# Redesigning a minibinder for a periplasmic heavy metal sensor

The target was a periplasmic heavy metal sensor from a Prevotellaceae bacterium.

Target sequence: MSMKTYKRLNWLQRATCAIVIMVAAMAGMYAQPKGERFSPEQFRVHLEGYISHEAGLTASEGKAFFPLFHEMKEKQHKLQDKIFRLKRNGPASNASDKDFATAVLNIKSLEVKKAELEEQYYKKMCKAIPARKVYLAMKAEDRFHRKMLRDFKRRGSRK

Starting binder: DFYREFLYYYLQKIKKRVKNVLEDDDDDDDALSILKNIIKLAKKSSIEVAFKPLLNFVKAVFDDDDPEDDFELFSKFL

Predicted structure:
């Protein structure tokens, strides 16, 4: 049994215990109201609205910018998933030094491809709308996600 | 509540990405089952209750002993 398999089994036991405890704690509670469920499309509208406001995008500029933005993200996610798979399926603990070198370099090659992809899309964005607004949109997206994750961490950690 | 909307979005994105990464292993089927239960918990209870189990799940599945902060990890799904 590999070290990775042992780690996953141990993790599954811990995660299973946490879920059982949470289900037991929730035994006297009821389901959330159904009619107010958030959708990915509603999130997309909120994200785009925030970016457009912060970067001062016109409607036409948004129509040129956001398809490129979302296409870039989709392609980056595919490359990142390949990285995740390589890390999960890494060399056995007794593999050769050369096998470890290959694994490291394959991962790093994909990280380079992700960065090159990002650069290519930002070049297209700067051709589609004023580069000043592309810069502001880049900063706005980062602020949006950092704020939301910080607020989730604060709420999720509070007791 | 806006925070609940945002977490549901992340849950759906993480679910899709976990499926893409965990395709052929019996241990991976168990991981997908745990994620489905976390999503059910978030839907039936509150997002605050589901956040910590989700964070621990993502760290265990995707953060194989590499140190990183929560934003750095989640940014890979954004």
């Amino acid at each position: 049994m590999s070290m990775k398999t042992y780690k996953r089994l141990n993790w599954l036991q811990r995660a299973t215990c946490a879920i059982v405890i949470m289900v037991a704690a929730m035994a006297g509670m009821y389901a959330q109201p159904k009619g107010e469920r958030f959708s990915p499309e509603q999130f997309r509208v909120h994200l785009e609205g925030y970016i457009s406001h912060e970067a001062g995008l016109t409607a036409s500029e948004g129509k040129a910018f956001f398809p490129l933005f979302h296409e870039m993200k989709e392609k980056q996610h595919k490359l990142q998933d390949k990285i995740f798979r390589l890390k999960r399926n890494g060399p056995a603990s007794n593999a050769s030094d050369k096998d470890f070198a290959t694994a490291v370099l394959n991962i790093k090659s994909l990280e380079v491809k992700k960065a090159e992809l990002e650069e290519q899309y930002y070049k297209k964005m700067c051709k589609a709308i004023p580069a000043r607004k592309v810069y502001l949109a880049m900063k706005a997206e980062d602020r949006f996600h950092r704020k939301m994750l910080r607020d989730f961490k604060r709420r999720g950690s509070r007791k | 509540d806006f925070y609940r909307e945002f977490l549901y979005y992340y849950l759906q994105k993480i679910k899709k990405r976990v499926k893409n990464v965990l395709e052929d292993d019996d241990d991976d089927d168990d991981a997908l089952s745990i994620l489905k239960n976390i999503i059910k918990l978030a839907k039936k209870s509150s997002i605050e209750v589901a956040f910590k189990p989700l964070l621990n799940f993502v760290k265990a599945v995707f953060d194989d002993d590499d140190p990183e902060d929560d934003f750095e990890l989640f940014s890979k799904f954004l």

All structures and binding outcomes here were computational estimates, and none was measured.

## Step 1: Y8K and A42L

With Y8K and A42L, predicted binding was far weaker than for the starting design. Binder Tyr8, in helix 1, had rested against target Phe38, while Ala42 in helix 2 had no consistent partner. The variant could not be placed reliably, so the lost aromatic pairing was only one possible cause.

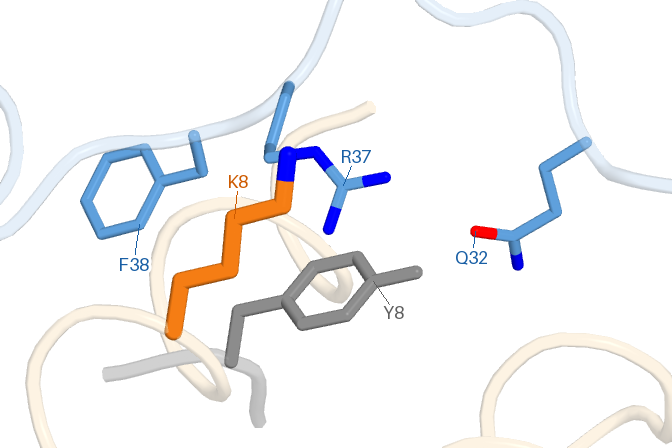
Y8K overlaid on the earlier pose near target Arg37 and Phe38, with the old side chain gray, the new one orange and target residues blue. The close-ups each come from a single predicted structure, whose polar contacts are dashed; the description keeps to bonds found in a majority of the models.

## Step 2: Y3M, Y10Q and L78T

The combination of Y3M, Y10Q and L78T ranked lower and gave no dependable pose. Binder Tyr3 had lain against target Asp151, Phe152 and Arg155. Target His145 had hydrogen-bonded with binder Tyr10 and touched the terminal Leu78, so changing both partners may have loosened that patch.

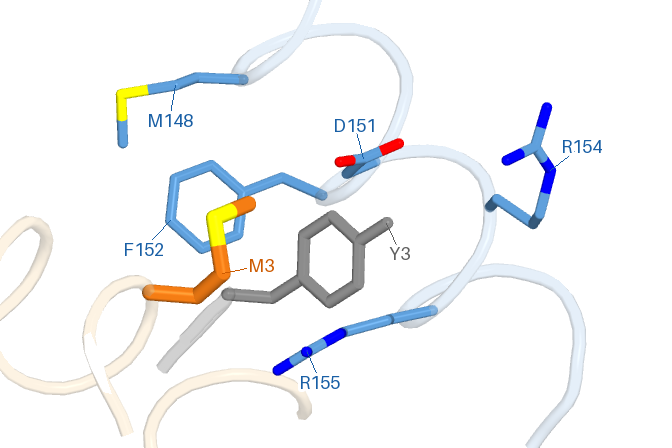
Y3M beside target Met148, Asp151, Phe152 and Arg155.

## Step 3: R4N, F51N, F57M and L78K

R4N, F51N, F57M and L78K brought a large predicted loss. Binder Arg4 had only grazed the target, but Phe51 had met target Phe152 and Lys153, Phe57 target Trp11, and Leu78 target His145. No convincing complex emerged, perhaps because several hydrophobic contacts were disturbed at once.

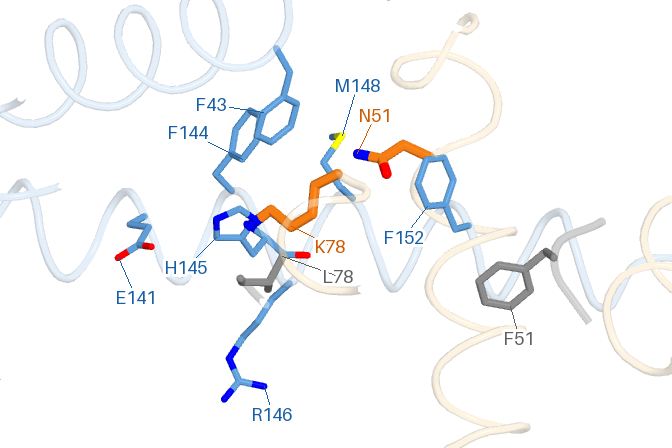
L78K and F51N overlaid on the earlier pose, near target His145 and Phe152.

## Step 4: I34L, F62Y and L78T

Together, I34L, F62Y and L78T were predicted to impair binding. Binder Ile34 had nestled among target Trp11, Leu12, Ala15 and Ile19, and binder Phe62 against target Phe84. Altered branching or an added hydroxyl might fit such nonpolar surfaces poorly, but the new pose was too uncertain to tell.

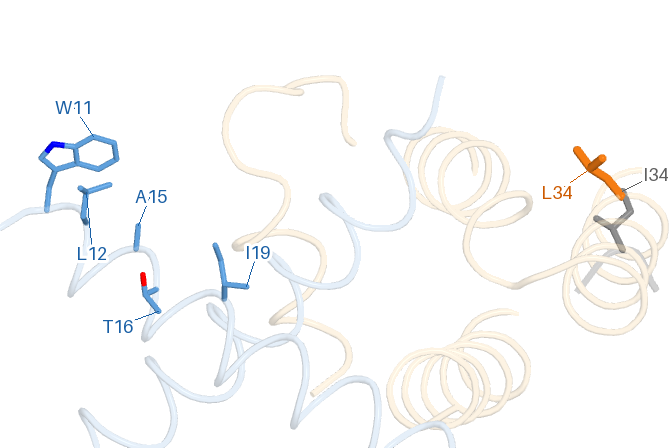
I34L among target Trp11, Leu12, Ala15 and Ile19.

## Step 5: A31F, F77T and L78D

A variant carrying A31F, F77T and L78D ranked far lower. Binder Ala31 had touched target Trp11, while the binder's last two residues had leaned on target Phe84 and His145. Crowding at the first site or a more polar tail could have been responsible, though no reliable pose supported either idea.

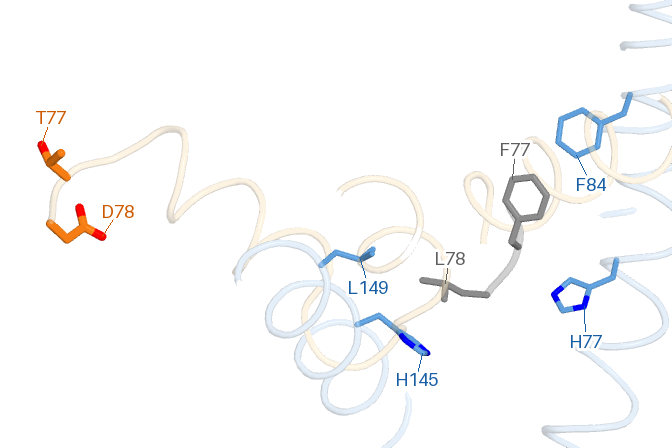
L78D and F77T overlaid on the earlier pose, near target His77, Phe84 and His145.

## Step 6: E5W and V21N

E5W with V21N was expected to reduce affinity, leaving the starting design as the running best. Binder Glu5 had contacted target Phe38, and binder Val21 had fitted against target Asp81, Phe84 and Arg85. Polar asparagine may have suited that ring less well, but the variant's placement was unresolved.

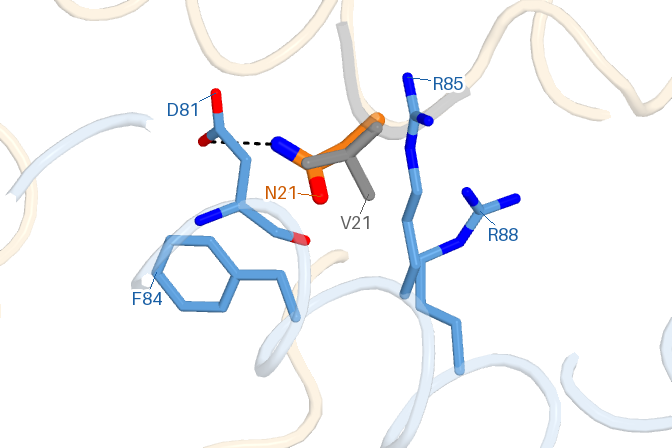
V21N near target Asp81, Phe84 and Arg85.

## Step 7: F2I, Y3M, Q12W and K59H

F2I, Y3M, Q12W and K59H produced a predicted gain and were all carried forward. Binder Trp12 reached target Pro40, whereas glutamine had lacked a regular partner. Binder Met3 kept the tyrosine's contacts and added target Met148, while Ile2 retained only target His46 and His59 stayed unengaged. Aromatic rings pack well on proline, making Trp12 a plausible contributor, although its effect was not isolated.

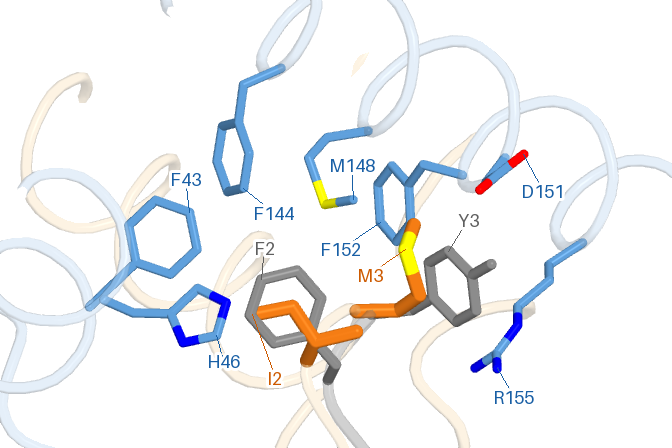
Y3M and F2I near target His46, Met148 and Phe152.

## Step 8: Y10D, L41A, F51Y and K76M

After Y10D, L41A, F51Y and K76M, predicted binding was much weaker than for the new running best. Binder Leu41 had covered target Met22, Phe51 target Phe152, and Lys76 target Gln80 and Phe84; Tyr10 had no persistent contact at this stage. Lost hydrophobic packing may have mattered, but there was no trustworthy pose to inspect.

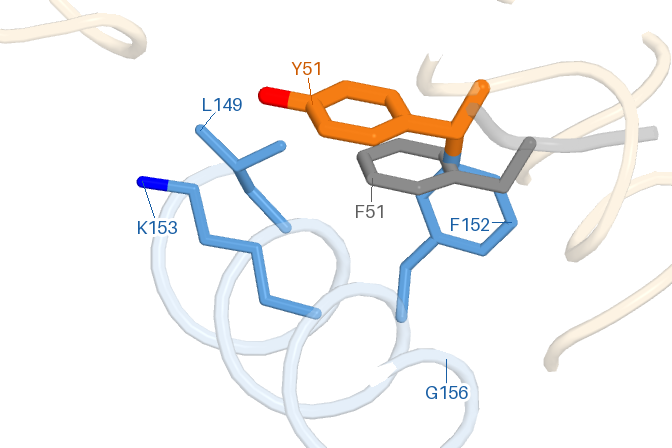
F51Y beside target Phe152, Lys153 and Gly156.

## Step 9: E48A and D65Y

The pair E48A and D65Y ranked lower. Binder Glu48 had lain along target Arg155, whereas alanine touched target Gly156 in a shifted pose. Binder loop position 65 made no lasting contact either way. Removing an acid beside an arginine may have cost some electrostatic attraction.

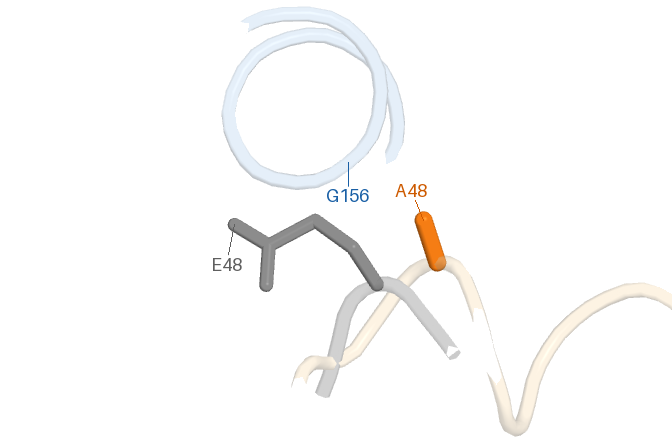
E48A near target Gly156, with the old binder overlaid on the new pose.

## Step 10: R4Y, F6D and L41F

R4Y, F6D and L41F were expected to reduce affinity sharply. Binder Arg4 had been peripheral, but Phe6 had sat against target Phe43 and Met148, and Leu41 against target Met22. The complex could not be modelled with confidence. Burying aspartate among nonpolar groups is generally costly, which offered one explanation.

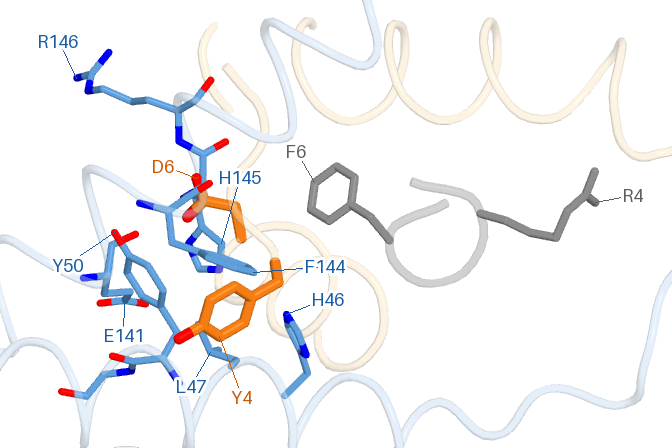
F6D and R4Y overlaid on the earlier pose, near target His46, Phe144 and His145.

## Step 11: V21R and F74M

V21R and F74M led to a predicted loss. Binder Arg21 kept the valine's contacts and added a salt bridge to target Asp81, but Met74 only brushed target Leu149, where phenylalanine had packed. The pose moved, and binder Phe77 left target Phe84. The new charge pair apparently did not repay the lost packing.

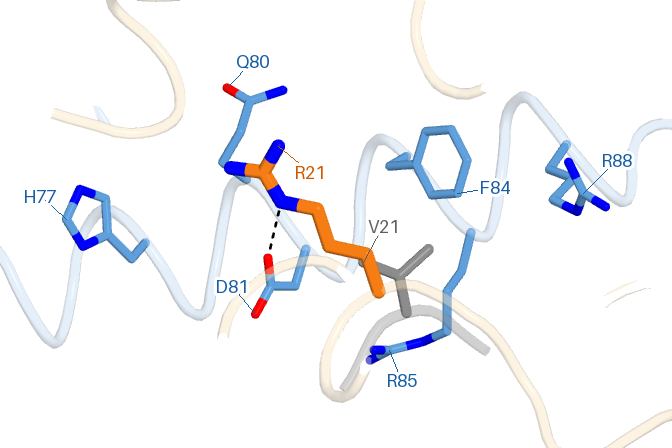
V21R beside target Asp81 and Phe84.

## Step 12: E5M and L78W

With E5M and L78W, predicted binding was essentially unchanged, and neither was kept. Binder position 5 traded target Phe38 for Phe43 and His46, while Trp78 met target His145 as leucine had. The larger terminal side chain found no additional partner.

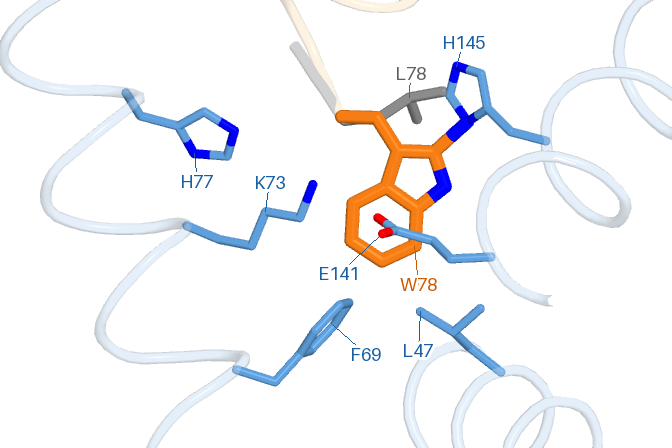
L78W near target His77, Glu141 and His145.

## Step 13: L7A and F71E

L7A and F71E were predicted to improve binding, and both joined the running best. Binder Ala7 still touched target Phe152. In helix 4, Glu71 gave up the phenylalanine's packing against target His145 and Arg146, kept Leu149 and formed a salt bridge with Arg150. An acid plausibly suited this basic stretch, though new polar contacts elsewhere or the smaller residue 7 may also have helped.

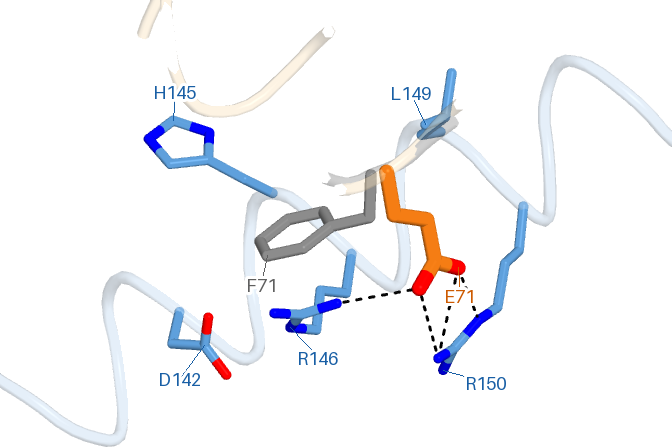
F71E beside target Arg146, Leu149 and Arg150.

## Step 14: V18T and K76Y

Adding V18T and K76Y made the design rank lower. Binder Tyr76 removed a positive charge near target Lys87 and hydrogen-bonded to target His77 and Asp81, while binder position 18 stayed out of the interface. These seemingly favorable changes did not explain the result, although binder Arg17, Val21 and Glu48 each lost some packing.

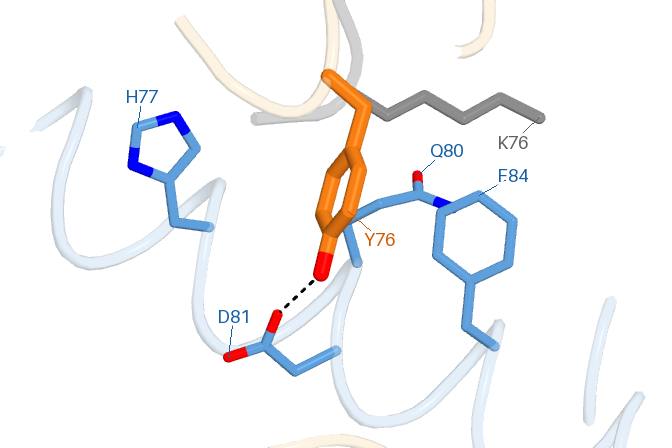
K76Y among target His77, Gln80, Asp81 and Phe84.

## Step 15: F6Y and V49E

For F6Y with V49E, predicted binding was weaker. Binder Tyr6 kept target Phe43 and Met148 and exchanged Leu149 for His46 and Phe144. Binder Glu49 lost the valine's faint touch on target Ala25, and binder Asn20 lost its hydrogen bond to target Asp81. Neither substitution could be singled out as the cause.

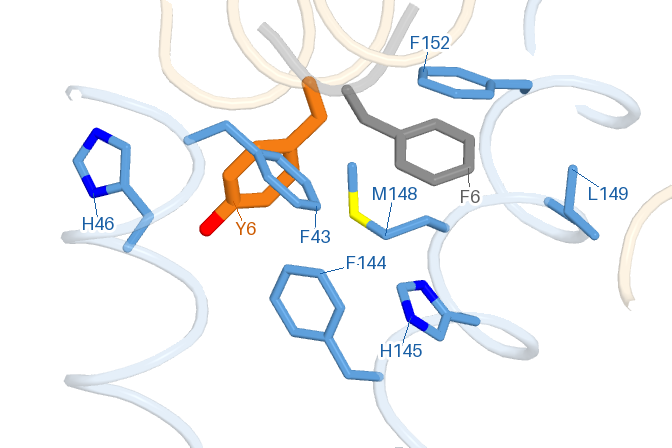
F6Y among target Phe43, His46, Phe144 and Met148.

## Step 16: F6Y, I47P and L78T

F6Y, I47P and L78T gave a large predicted gain and were carried forward. In a shifted pose, binder Tyr6 hydrogen-bonded to target His46 and settled among Phe38, Phe43, Phe144, Met148 and Phe152. Binder Pro47 gave up the isoleucine's contact with target Phe152, and Thr78 stayed on target His145.

F6Y and L78T had both appeared in lower-ranking variants, so context evidently mattered. Proline, which restricts the backbone, may have encouraged a pose that suited the tyrosine, but it was never tested alone.

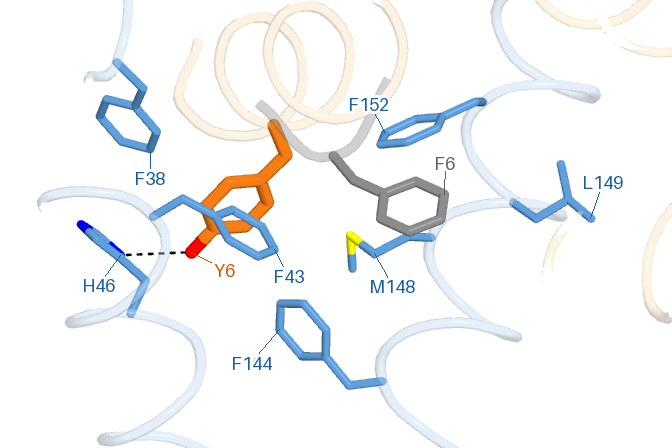
F6Y among target Phe38, Phe43, His46 and Phe152.

## Step 17: D28T, E48I, D64W and K76E

The set D28T, E48I, D64W and K76E ranked far below the running best. Binder Trp64 gained target Phe84, and Glu76 paired with target Lys114. However, salt bridges from binder Asp28 to target Arg88 and from binder Glu48 to target Arg155 disappeared, which may have outweighed those additions.

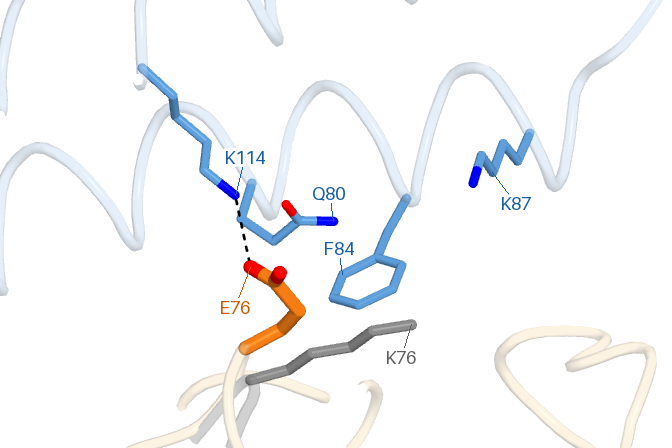
K76E near target Phe84, Lys87 and Lys114.

## Step 18: A7S, Y10E, D24S and L41A

A7S, Y10E, D24S and L41A were predicted to impair binding severely, and no credible pose remained. Binder Tyr10 had hydrogen-bonded to target His145 amid Phe43, Met148 and Phe152, probably a poor setting for glutamate. Binder Ala7 and Leu41 had touched target Phe152 and Met22 respectively, and Asp24 had paired with target Arg85, so the damage could have been shared.

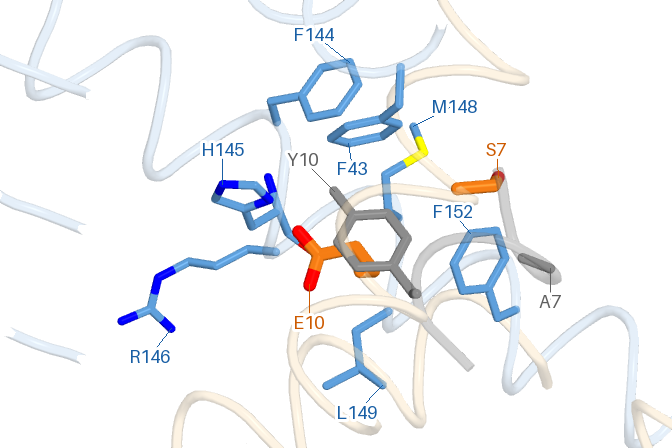
Y10E and A7S overlaid on the earlier pose, near target Phe43, His145 and Phe152.

## What the predictions favored

The best design came from step 16 and ranked far above the start, carrying F2I, Y3M, F6Y, L7A, Q12W, I47P, K59H, F71E and L78T.

Final binder: DIMREYAYYYLWKIKKRVKNVLEDDDDDDDALSILKNIIKLAKKSSPEVAFKPLLNFVHAVFDDDDPEDDEELFSKFT

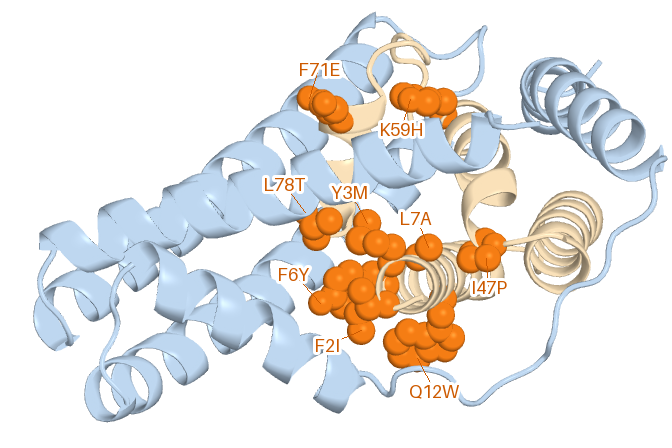
The final complex, with the target pale blue, the binder pale orange and side chains that differ from the start as orange spheres.

The predictions favored an aromatic, largely nonpolar face on binder helix 1. Tyr6 and Tyr10 lay against target Phe43, Met148 and Phe152 while hydrogen-bonding to histidines. Binder Ile2 and Met3 extended that surface, and Tyr9 and Trp12 covered target Pro40. Elsewhere, the best design retained hydrophobic binder residues: Leu41 on target Met22, Phe51 on target Phe152, Phe74 on target Leu149, and Val21, Phe62 and Phe77 around target Phe84.

Around these patches, the models favored acids facing the target's arginines, with binder Asp24, Asp28, Glu48 and Glu71 paired with Arg85, Arg88, Arg155 and Arg150 respectively.

Because substitutions always came in groups, the warnings were tentative. The predictions disfavored variants that put acids at binder positions 6 or 10, replaced Val21, Leu41, Phe51 or Lys76, removed Glu48, or placed a charged side chain at position 78. An extra hydrogen bond or salt bridge was often not enough when established contacts were lost.